Lecture notes: reading a minibinder against RlmN one swap at a time

Target, probable dual-specificity RNA methyltransferase RlmN from Bacteroidota: MESCKKDIRNITREELALLFEKNSSPKFRINQVLEWIWKHYESDFNKMTNIGANDIDFLNKNFIINKLEISTFTTSVDGTIKFLFEIDKNRVVEGVLIPQLNRLTACISSQVGCSLACKFCATGKLKMYRNLTAGEIYDQVFSINRYAIKKFKKPITNIVFMGMGEPLLNVKNVLTSINYITGSYGMGMSAKRITVSTVGITKIIRKIADMNPNFNLAISLHAANNTTRNEIMEINKSNNLEDLQDALTYFYKKTAIKPTYEYVLLKGINDSIEDAKKLITFCRKIPSKVNLIEYNKVENTPYEKTGIKRTKLFLDTLEKNNILVKFRRSRGEDIGAACGQLATQNK

Starting design, an 88-residue minibinder: NTEKKIKKLIKELQKLEKKIDKVLDDDDDDDDNEEFLDLLEEFHEVFMELFEVLNKSNINFEEVIKKYSKPIPFLFAFFFVVSKFFKQ

Predicted starting complex, target first:
Amino acid sequence: MESCKKDIRNITREELALLFEKNSSPKFRINQVLEWIWKHYESDFNKMTNIGANDIDFLNKNFIINKLEISTFTTSVDGTIKFLFEIDKNRVVEGVLIPQLNRLTACISSQVGCSLACKFCATGKLKMYRNLTAGEIYDQVFSINRYAIKKFKKPITNIVFMGMGEPLLNVKNVLTSINYITGSYGMGMSAKRITVSTVGITKIIRKIADMNPNFNLAISLHAANNTTRNEIMEINKSNNLEDLQDALTYFYKKTAIKPTYEYVLLKGINDSIEDAKKLITFCRKIPSKVNLIEYNKVENTPYEKTGIKRTKLFLDTLEKNNILVKFRRSRGEDIGAACGQLATQNK
Amino acid sequence: NTEKKIKKLIKELQKLEKKIDKVLDDDDDDDDNEEFLDLLEEFHEVFMELFEVLNKSNINFEEVIKKYSKPIPFLFAFFFVVSKFFKQ
């Protein structure tokens, strides 16, 4: 514990400033180091050629940088690409690149657990579960973007936190990573290109509204009545739809950001016209959007895809009632890329 | 002894939730944001310790959640999310 070097990417700017002051290093040095780490994506302190030797020795003595890198990738018949980032022999982070006409969407993860085919008891699996660091989140974005430039000759256009984990249980690292992804000492991407998805943790949604968020908010809603949502999303038992609507109303009033409601159609569960009417009522409380999503069938779940005719009827009902809605087909099914389906899938 | 450990961890989670609620009700800006993030991380850590103890002891999570969850709403949120990594 006391002899372990910290990863400098886990140190706040304010903490780093205090450490540099104790080392009698000039304040402008911090900006130079952060630019090397985030904008230039450099992990070897010795290669930071505009940093004086004394400061390089200080950095090497006290810090490390552990990058998360693509180990393998698989391409779907539909062009979707799944990336695997190995943390260690037992933990793999999944990222997805989804090409669609004018868009290249990176779907990234915020938490990690034990990779499958588990040879560990449940206790071993628990020790492997953790939040991804801001650096590890940034590594996914950077690596997928580099691949997009190489493969498609253009950068990613959108980032969605719809992979592994719940971003609002990892708020600190998610916010820190977004600050570097959007900031001048990092990638400089527009904050309007970033969407954070959440299962609807109402207290945290309210708090985030007070933080001047630099991202769009998507809600894994999947049903607009408490009976159905309790059955498919157990979080609704402690964050019911009334509380969620109140939190989103506060969020919208504070930020002027229209939330997006994600709604995976599940045959015979949430796909009736009465369900559509309830969704319309929920949407009308504040300006909002709907992503209507085709279910990716998973063998160990009781769910089935809604048929084409029922899907069209549901979609038409929303459109006739002036709901801003887009239908998204399942992508990457043949390679197991399930971006945006976490709330309805048991992994 | 295991039951004593569980009760201790539950009391810690209740205490942390009260601290979080106080920070959420306060109007202070920058100090509140940093404190909130620290408290959320601490809650997460104590929750993981509880989850580990229950799992080691083959204690039914749903019964513990039902017994204590009303005074600790974050318990359901963390359970819902974390359990997705551990479903058999």
């Amino acid at each position: 514990m006391e002899s372990c070097k910290k990863d400098i990417r886990n140190i706040t700017r304010e903490e780093l400033a205090l450490l540099f002051e104790k080392n009698s290093s000039p304040k402008f040095r911090i900006n130079q180091v952060l630019e090397w780490i985030w904008k230039h994506y450099e992990s070897d302190f010795n290669k930071m050629t505009n940093i004086g030797a004394n400061d390089i020795d200080f950095l090497n003595k006290n810090f490390i940088i552990n990058k998360l890198e693509i180990s393998t990738f698989t391409t779907s018949v539909d062009g979707t690409i799944k990336f695997l980032f190995e943390i260690d022999k037992n933990r793999v982070v999944e990222g997805v690149l989804i090409p669609q006409l004018n868009r290249l969407t990176a779907c990234i993860s915020s938490q990690v657990g034990c990779s499958l085919a588990c040879k560990f008891c449940a206790t071993g699996k628990l020790k492997m579960y953790r939040n991804l660091t801001a650096g590890e989140i940034y590594d996914q974005v950077f690596s997928i973007n580099r691949y997009a430039i190489k493969k498609f000759k253009k950068p990613i256009t959108n980032i969605v936190f719809m992979g592994m984990g719940e971003p609002l249980l990892n708020v600190k690292n998610v916010l820190t990573s977004i600050n570097y992804i959007t900031g001048s000492y990092g990638m400089g991407m527009s904050a309007k290109r970033i969407t954070v998805s959440t299962v609807g943790i109402t207290k945290i949604i309210r708090k985030i509204a007070d933080m001047n968020p630099n991202f769009n908010l998507a809600i894994s809603l999947h049903a607009a009545n408490n009976t159905t949502r309790n059955e498919i999303m157990e979080i609704n038992k402690s964050n019911n739809l009334e509380d969620l609507q109140d939190a989103l109303t506060y969020f919208y009033k504070k930020t002027a950001i229209k939330p997006t409601y994600e709604y995976v159609l599940l045959k015979g569960i949430n796909d009736s016209i009465e369900d559509a009417k309830k969704l319309i009522t929920f949407c009308r409380k504040i300006p909002s959007k709907v992503n209507l999503i085709e279910y990716n069938k998973v063998e160990n779940t009781p769910y089935e895809k809604t048929g084409i005719k029922r899907t069209k009827l549901f979609l038409d009902t929303l459109e006739k009632n002036n709901i801003l809605v887009k239908f998204r087909r399942s992508r990457g099914e043949d390679i197991g890329a399930a971006c945006g389906q976490l709330a309805t899938q048991n992994k | 002894n295991t039951e004593k450990k569980i009760k201790k961890l539950i009391k810690e989670l209740q205490k942390l939730e009260k601290k979080i609620d106080k920070v959420l009700d306060d109007d202070d800006d920058d100090d509140d944001n940093e404190e909130f993030l620290d408290l959320l991380e601490e809650f997460h850590e104590v929750f993981m310790e509880l989850f580990e103890v229950l799992n080691k002891s083959n204690i039914n999570f749903e019964e513990v959640i039902k017994k204590y969850s009303k005074p600790i709403p974050f318990l359901f949120a963390f359970f819902f999310v974390v359990s997705k990594f551990f479903k058999q």

Nothing here was tested at the bench; the structures and every effect on binding are predictions from a model.

1. M48I/E52I. Our calculations indicated that this pair disfavored complex formation with the target, so the reference remained the starting design. Both positions lie on helix 2 of the binder. M48 packed against the target's Y129 and E52 against its L126, and both isoleucines kept those partners. The model even added a salt bridge from the binder's D38 to the target's K172 and a hydrogen bond from H44 to N131. The contacts therefore do not explain the loss, and the two swaps were not separated.

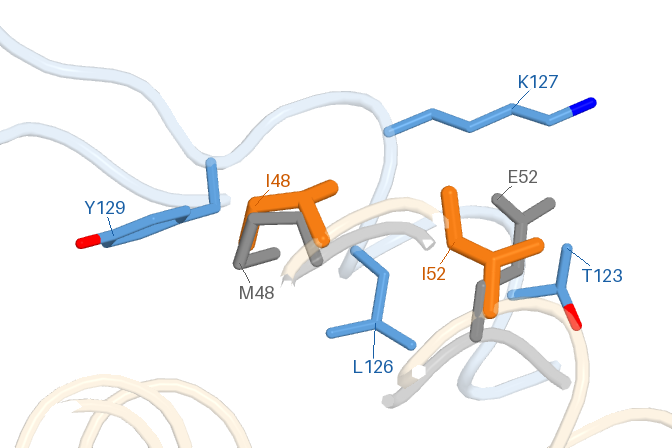
Close-up of M48I and E52I, with the old side chains gray, the new ones orange and the target's T123, L126, K127 and Y129 blue. Each close-up shows one of several predicted models, with close polar atoms joined by dashes; the text counts only contacts that most of the models share.

2. H44I/M48F. Grafting this pair onto the reference was predicted to loosen its grip on the target severely, and the reference stayed as it was. In the reference, H44 on helix 2 both hydrogen-bonded to the target's Y129 and packed against it, with M48 touching the same tyrosine. The double variant gave no reliable placement on the target, so its new contacts cannot be read. One plausible factor is that isoleucine's side chain cannot form a hydrogen bond, but M48F may share the blame.

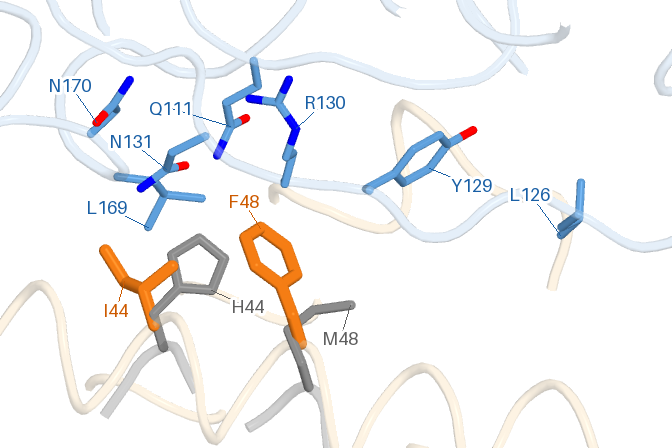
Close-up of H44I and M48F, with the target's Q111, L126, Y129, R130, N131, L169 and N170.

3. F51M/K84M. This variant was likely a better binder than the reference, by the model's estimate, and it became the new reference. On helix 2, M51 kept F51's packing against the target's L126. On helix 4, K84 had only grazed V199, A343 and K347 of the target, and M84 touched T344 and Q345 just as lightly. Removing a positive charge from the neighborhood of the target's K347 may have helped. H44 also gained a hydrogen bond to N131. The gain belongs to the pair, since neither swap was tried alone.

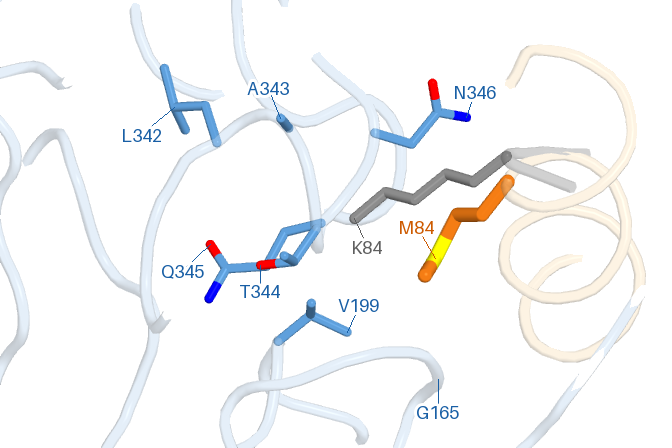
Close-up of K84M, with the target's G165, V199, L342, A343, T344, Q345 and N346.

4. L24A/E41Q. Our calculations indicated that this pair disfavored complex formation with the target, and the reference was kept. L24, on helix 1, had packed against the target's K203 and K207; the smaller A24 only grazed K207. E41, on helix 2, had held K172 in a salt bridge, whereas neutral Q41 made just slight contact with it. Lost packing and a lost charge pair both fit the result, though their shares are unknown.

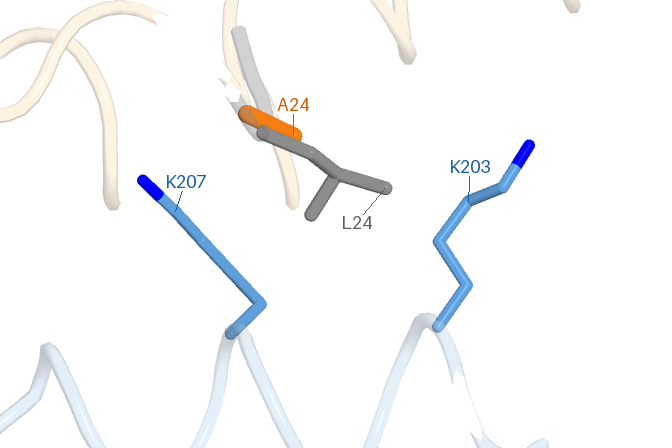
Close-up of L24A, with the target's K203 and K207.

5. F36I/H44I. Grafting this pair onto the reference was predicted to loosen its grip on the target drastically, so it was not carried forward. F36 on helix 2 had packed against the target's I204, K207 and M211. Further along the same helix, H44 had packed against Y129 and hydrogen-bonded to N131. The model could not place the variant with confidence. Isoleucine is smaller than phenylalanine and lacks histidine's hydrogen-bonding ability, so either swap could have contributed.

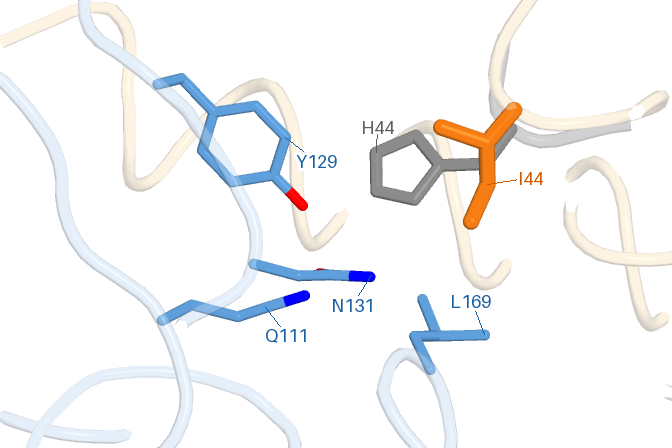
Close-up of H44I, the variant laid onto the earlier design's pose, with the target's Q111, Y129, N131 and L169.

6. E52I/P73K. This variant was likely a far poorer binder than the reference, according to the model, and the reference held. Neither original residue did much at the interface: E52 on helix 2 lightly touched the target's L126 and K127, and P73 on helix 4 came near K203. No dependable pose emerged for the pair. K73 would bring a positive charge toward the target's positive K203, a possible source of repulsion, but the effect of E52I was not isolated.

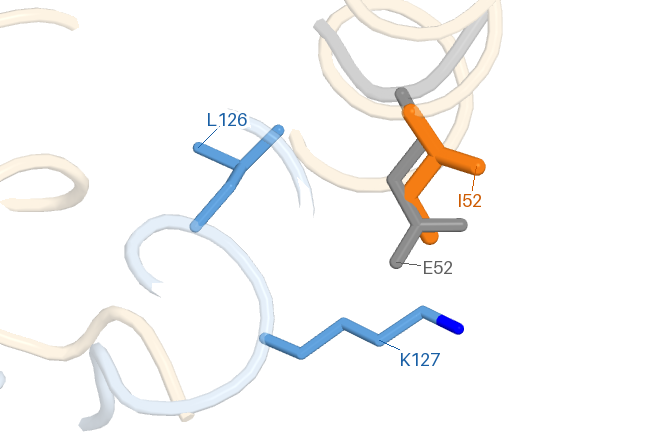
Close-up of E52I, the variant laid onto the earlier design's pose, with the target's L126 and K127.

7. D28Q/F78K. Our calculations indicated that this pair strongly disfavored complex formation with the target; the reference was unchanged. D28, in a binder loop, had a salt bridge with the target's K254 but also sat near the like-charged D210. Q28 made no lasting contact. On helix 4, K78 still packed against L169, as F78 had. Elsewhere, H44 lost its bond to N131 and F76 its contact with I235. Replacing a greasy aromatic ring with a charged chain beside a leucine is a likely cost, though D28Q came with it.

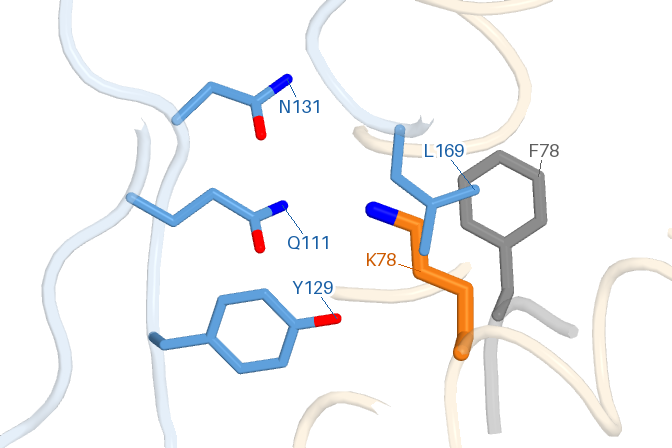
Close-up of F78K, with the target's Q111, Y129, N131 and L169.

8. S83G. Grafting this single swap onto the reference was predicted to loosen its grip on the target, and the reference stayed in place. S83 is on helix 4 and had no steady contact with the target; neither did G83. The changes appeared elsewhere: N55 gained packing against the target's L126, while L37 lost M211. With no direct contact to blame, the effect may be internal, since glycine makes a helix more flexible.

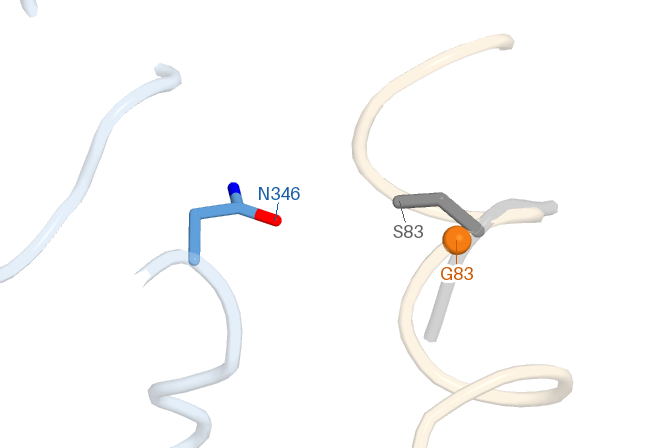
Close-up of S83G, with the target's N346.

9. F36G/M48V. This variant was likely a much poorer binder than the reference, the model suggested, and it was set aside. F36 had spanned the target's I204, K207 and M211, and M48 had packed against L126 and Y129. Again the predicted pose was too uncertain to interpret. Glycine has no side chain with which to fill the space of a phenylalanine, which probably mattered, but M48V also trimmed the surface and cannot be excused.

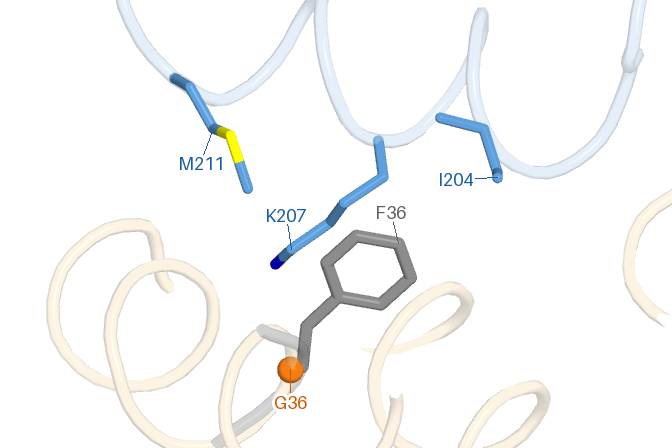
Close-up of F36G, the variant laid onto the earlier design's pose, with the target's I204, K207 and M211.

10. L37I. Our calculations indicated that this swap favored complex formation with the target, and the design carrying it became the reference. On helix 2, I37 packed against the same target residues as L37 had: V171, K172 and M211. Nearby, A77 gained packing against I201, while H44 gave up its bond to N131. Leucine and isoleucine are equally greasy and equal in size, so the difference lies in shape; the contact list does not show why that helped.

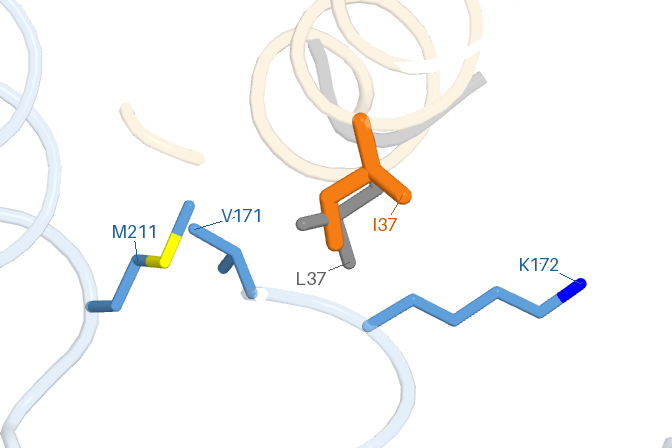
Close-up of L37I, with the target's V171, K172 and M211.

11. H44Q/F76Y. Grafting this pair onto the reference was predicted to improve its grip on the target, and the result became the new reference. Q44 kept H44's packing and hydrogen bond at Y129 and added a bond to N131. On helix 4, Y76 still packed against the target's I235, K237 and S238 but left E234. The binder also shifted: E45 formed a salt bridge with K127, M48 reached K127, and L40 moved from V171 to L169. M51 lost L126, and N55 lost a hydrogen bond to T123. Glutamine's polar side chain suits this spot, but F76Y may have contributed too.

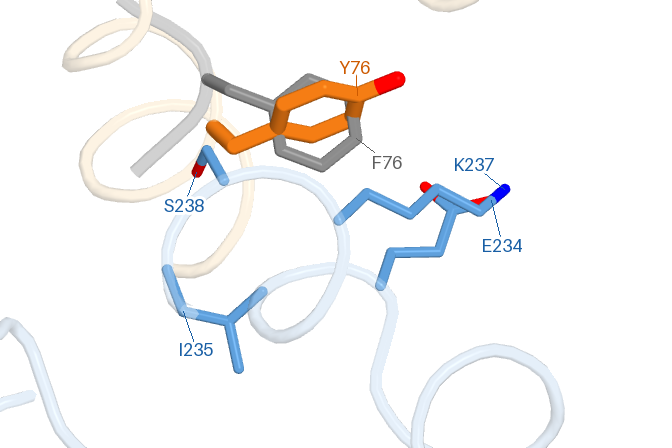
Close-up of F76Y, with the target's E234, I235, K237 and S238.

12. K87G. This variant was likely a poorer binder than the reference, by prediction, and the reference was retained. K87 lies in the loop near the binder's end, where it packed against the target's N346. G87 made no steady contact, and neighboring F86 lost its packing against A117 and C118. Losing the long side chain, perhaps along with a more flexible loop, is a reasonable explanation.

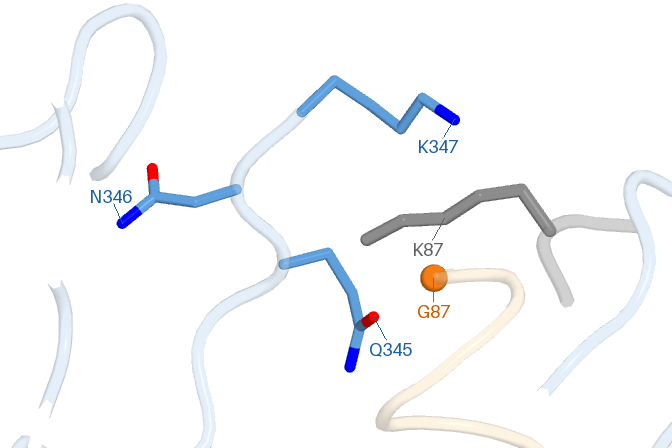
Close-up of K87G, with the target's Q345, N346 and K347.

13. M84L. Our calculations indicated that this swap disfavored complex formation with the target, so M84 stayed. In the shifted pose, M84 packed against the target's M164 and G165. L84 kept G165, lost M164 and turned to T344 and Q345. Other packing went too: L40 from L169, F61 from M128 and F80 from E166. F74 did gain K203, but the binder's E34 came close to the target's like-charged E14. Methionine's longer, more flexible chain may simply fit better here.

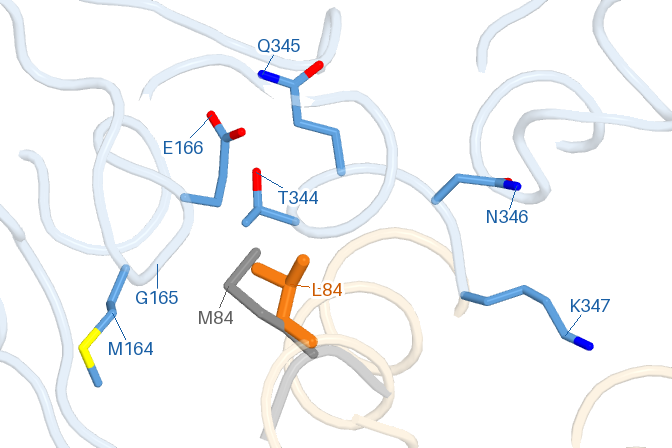
Close-up of M84L, with the target's M164, G165, E166, T344, Q345, N346 and K347.

14. L40Y/Q88N. Grafting this pair onto the reference was predicted to loosen its grip on the target very markedly, and the reference was kept. L40 on helix 2 packed against the target's L169 and I204, while Q88, at the end of the chain, had no steady contact. The variant's pose could not be trusted. A bulkier, more polar tyrosine between two greasy target residues is the likelier problem, though Q88N was not tested separately.

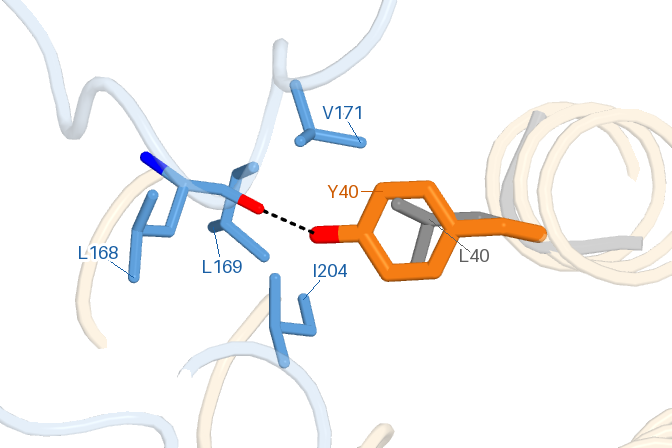
Close-up of L40Y, with the target's L168, L169, V171 and I204.

15. M84E. This variant was likely a far poorer binder than the reference, the model indicated, and M84 was kept again. E84 left M164 and G165 and merely skimmed A343 and T344. The binder shifted, costing Q44 its bond to Y129 and both E45 and M48 their contacts with K127. New packing by F74 on K203, F80 on E234 and V81 on E166 did not compensate. A negative charge is probably a poor replacement for a greasy chain at this spot.

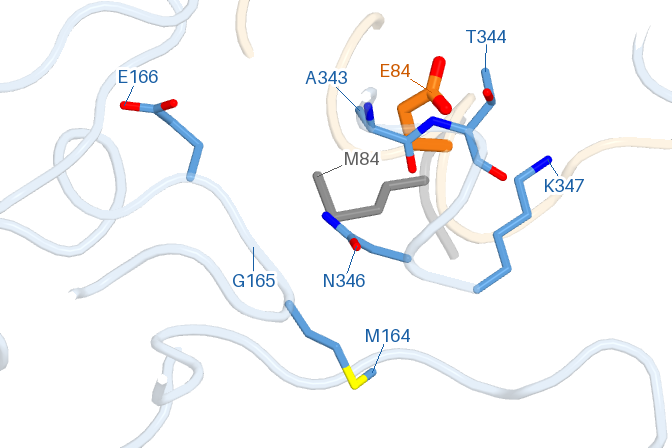
Close-up of M84E, with the target's M164, G165, E166, A343, T344, N346 and K347.

16. L40Y/F86Y. Our calculations indicated that this pair strongly disfavored complex formation with the target, leaving the reference as it stood. L40 packed against the target's L169 and I204, and F86, in the final loop, against A117, C118 and M128. No trustworthy pose came back. Tyrosine adds a polar group at both greasy contacts, which may be costly, but the two swaps cannot be told apart.

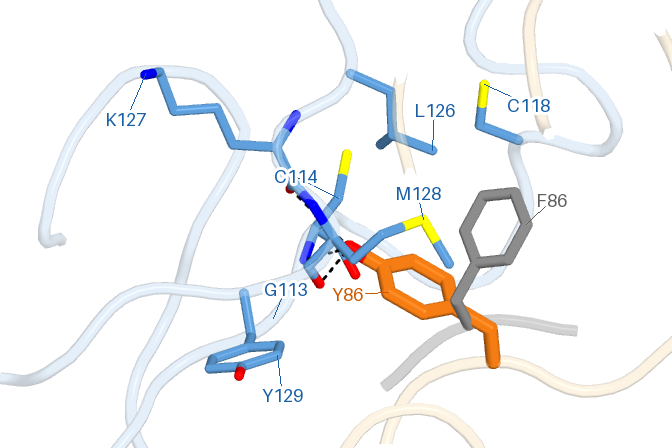
Close-up of F86Y, with the target's G113, C114, C118, L126, K127, M128 and Y129.

The best design overall was therefore the one from paragraph 11, carrying F51M/K84M/L37I/H44Q/F76Y, and it was predicted to bind far better than the starting design.

Final design: NTEKKIKKLIKELQKLEKKIDKVLDDDDDDDDNEEFIDLLEEFQEVFMELMEVLNKSNINFEEVIKKYSKPIPFLYAFFFVVSMFFKQ

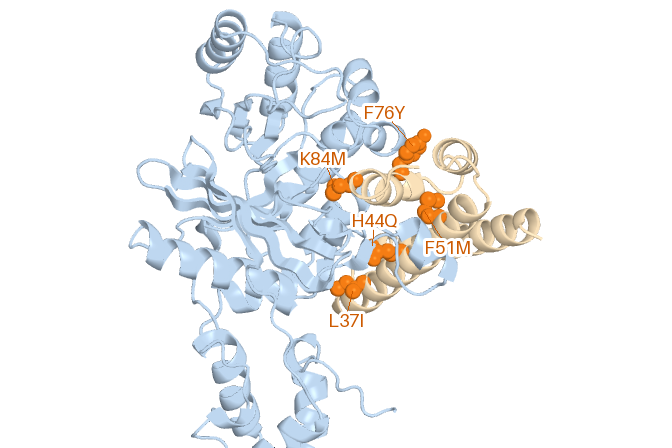
The whole final complex, target pale blue and binder pale orange, with the side chains that differ from the start as orange spheres.

What this target wants from a binder, as far as the predictions go, is a greasy face on helices 2 and 4 with polar and charged contacts placed around it. On helix 2, they favor an aromatic at F36, against the target's I204 and K207, and leucine at L40, against L169 and I204; every replacement tried there failed, always with a partner swap. Isoleucine at 37 was favored on its own.

Position 44 seems to want a side chain that can hydrogen-bond to Y129 and N131. Glutamine was in a favored pair, and isoleucine in two that failed badly. Methionine at 48 is the safe choice, since isoleucine, phenylalanine and valine all appeared in losing pairs.

On helix 4, methionine at 84 has the clearest support: leucine and glutamate each did worse alone. Keep F78 greasy beside L169, and keep S83 and K87, whose glycine swaps each lost alone. The binder's acids E17, D21 and E45 pair with the target's K203 and K127, so lysines on the target are good places for negative charge. Avoid adding positive charge near K203, and be wary of tyrosine at 40 or 86, with the caution that those warnings come from paired swaps.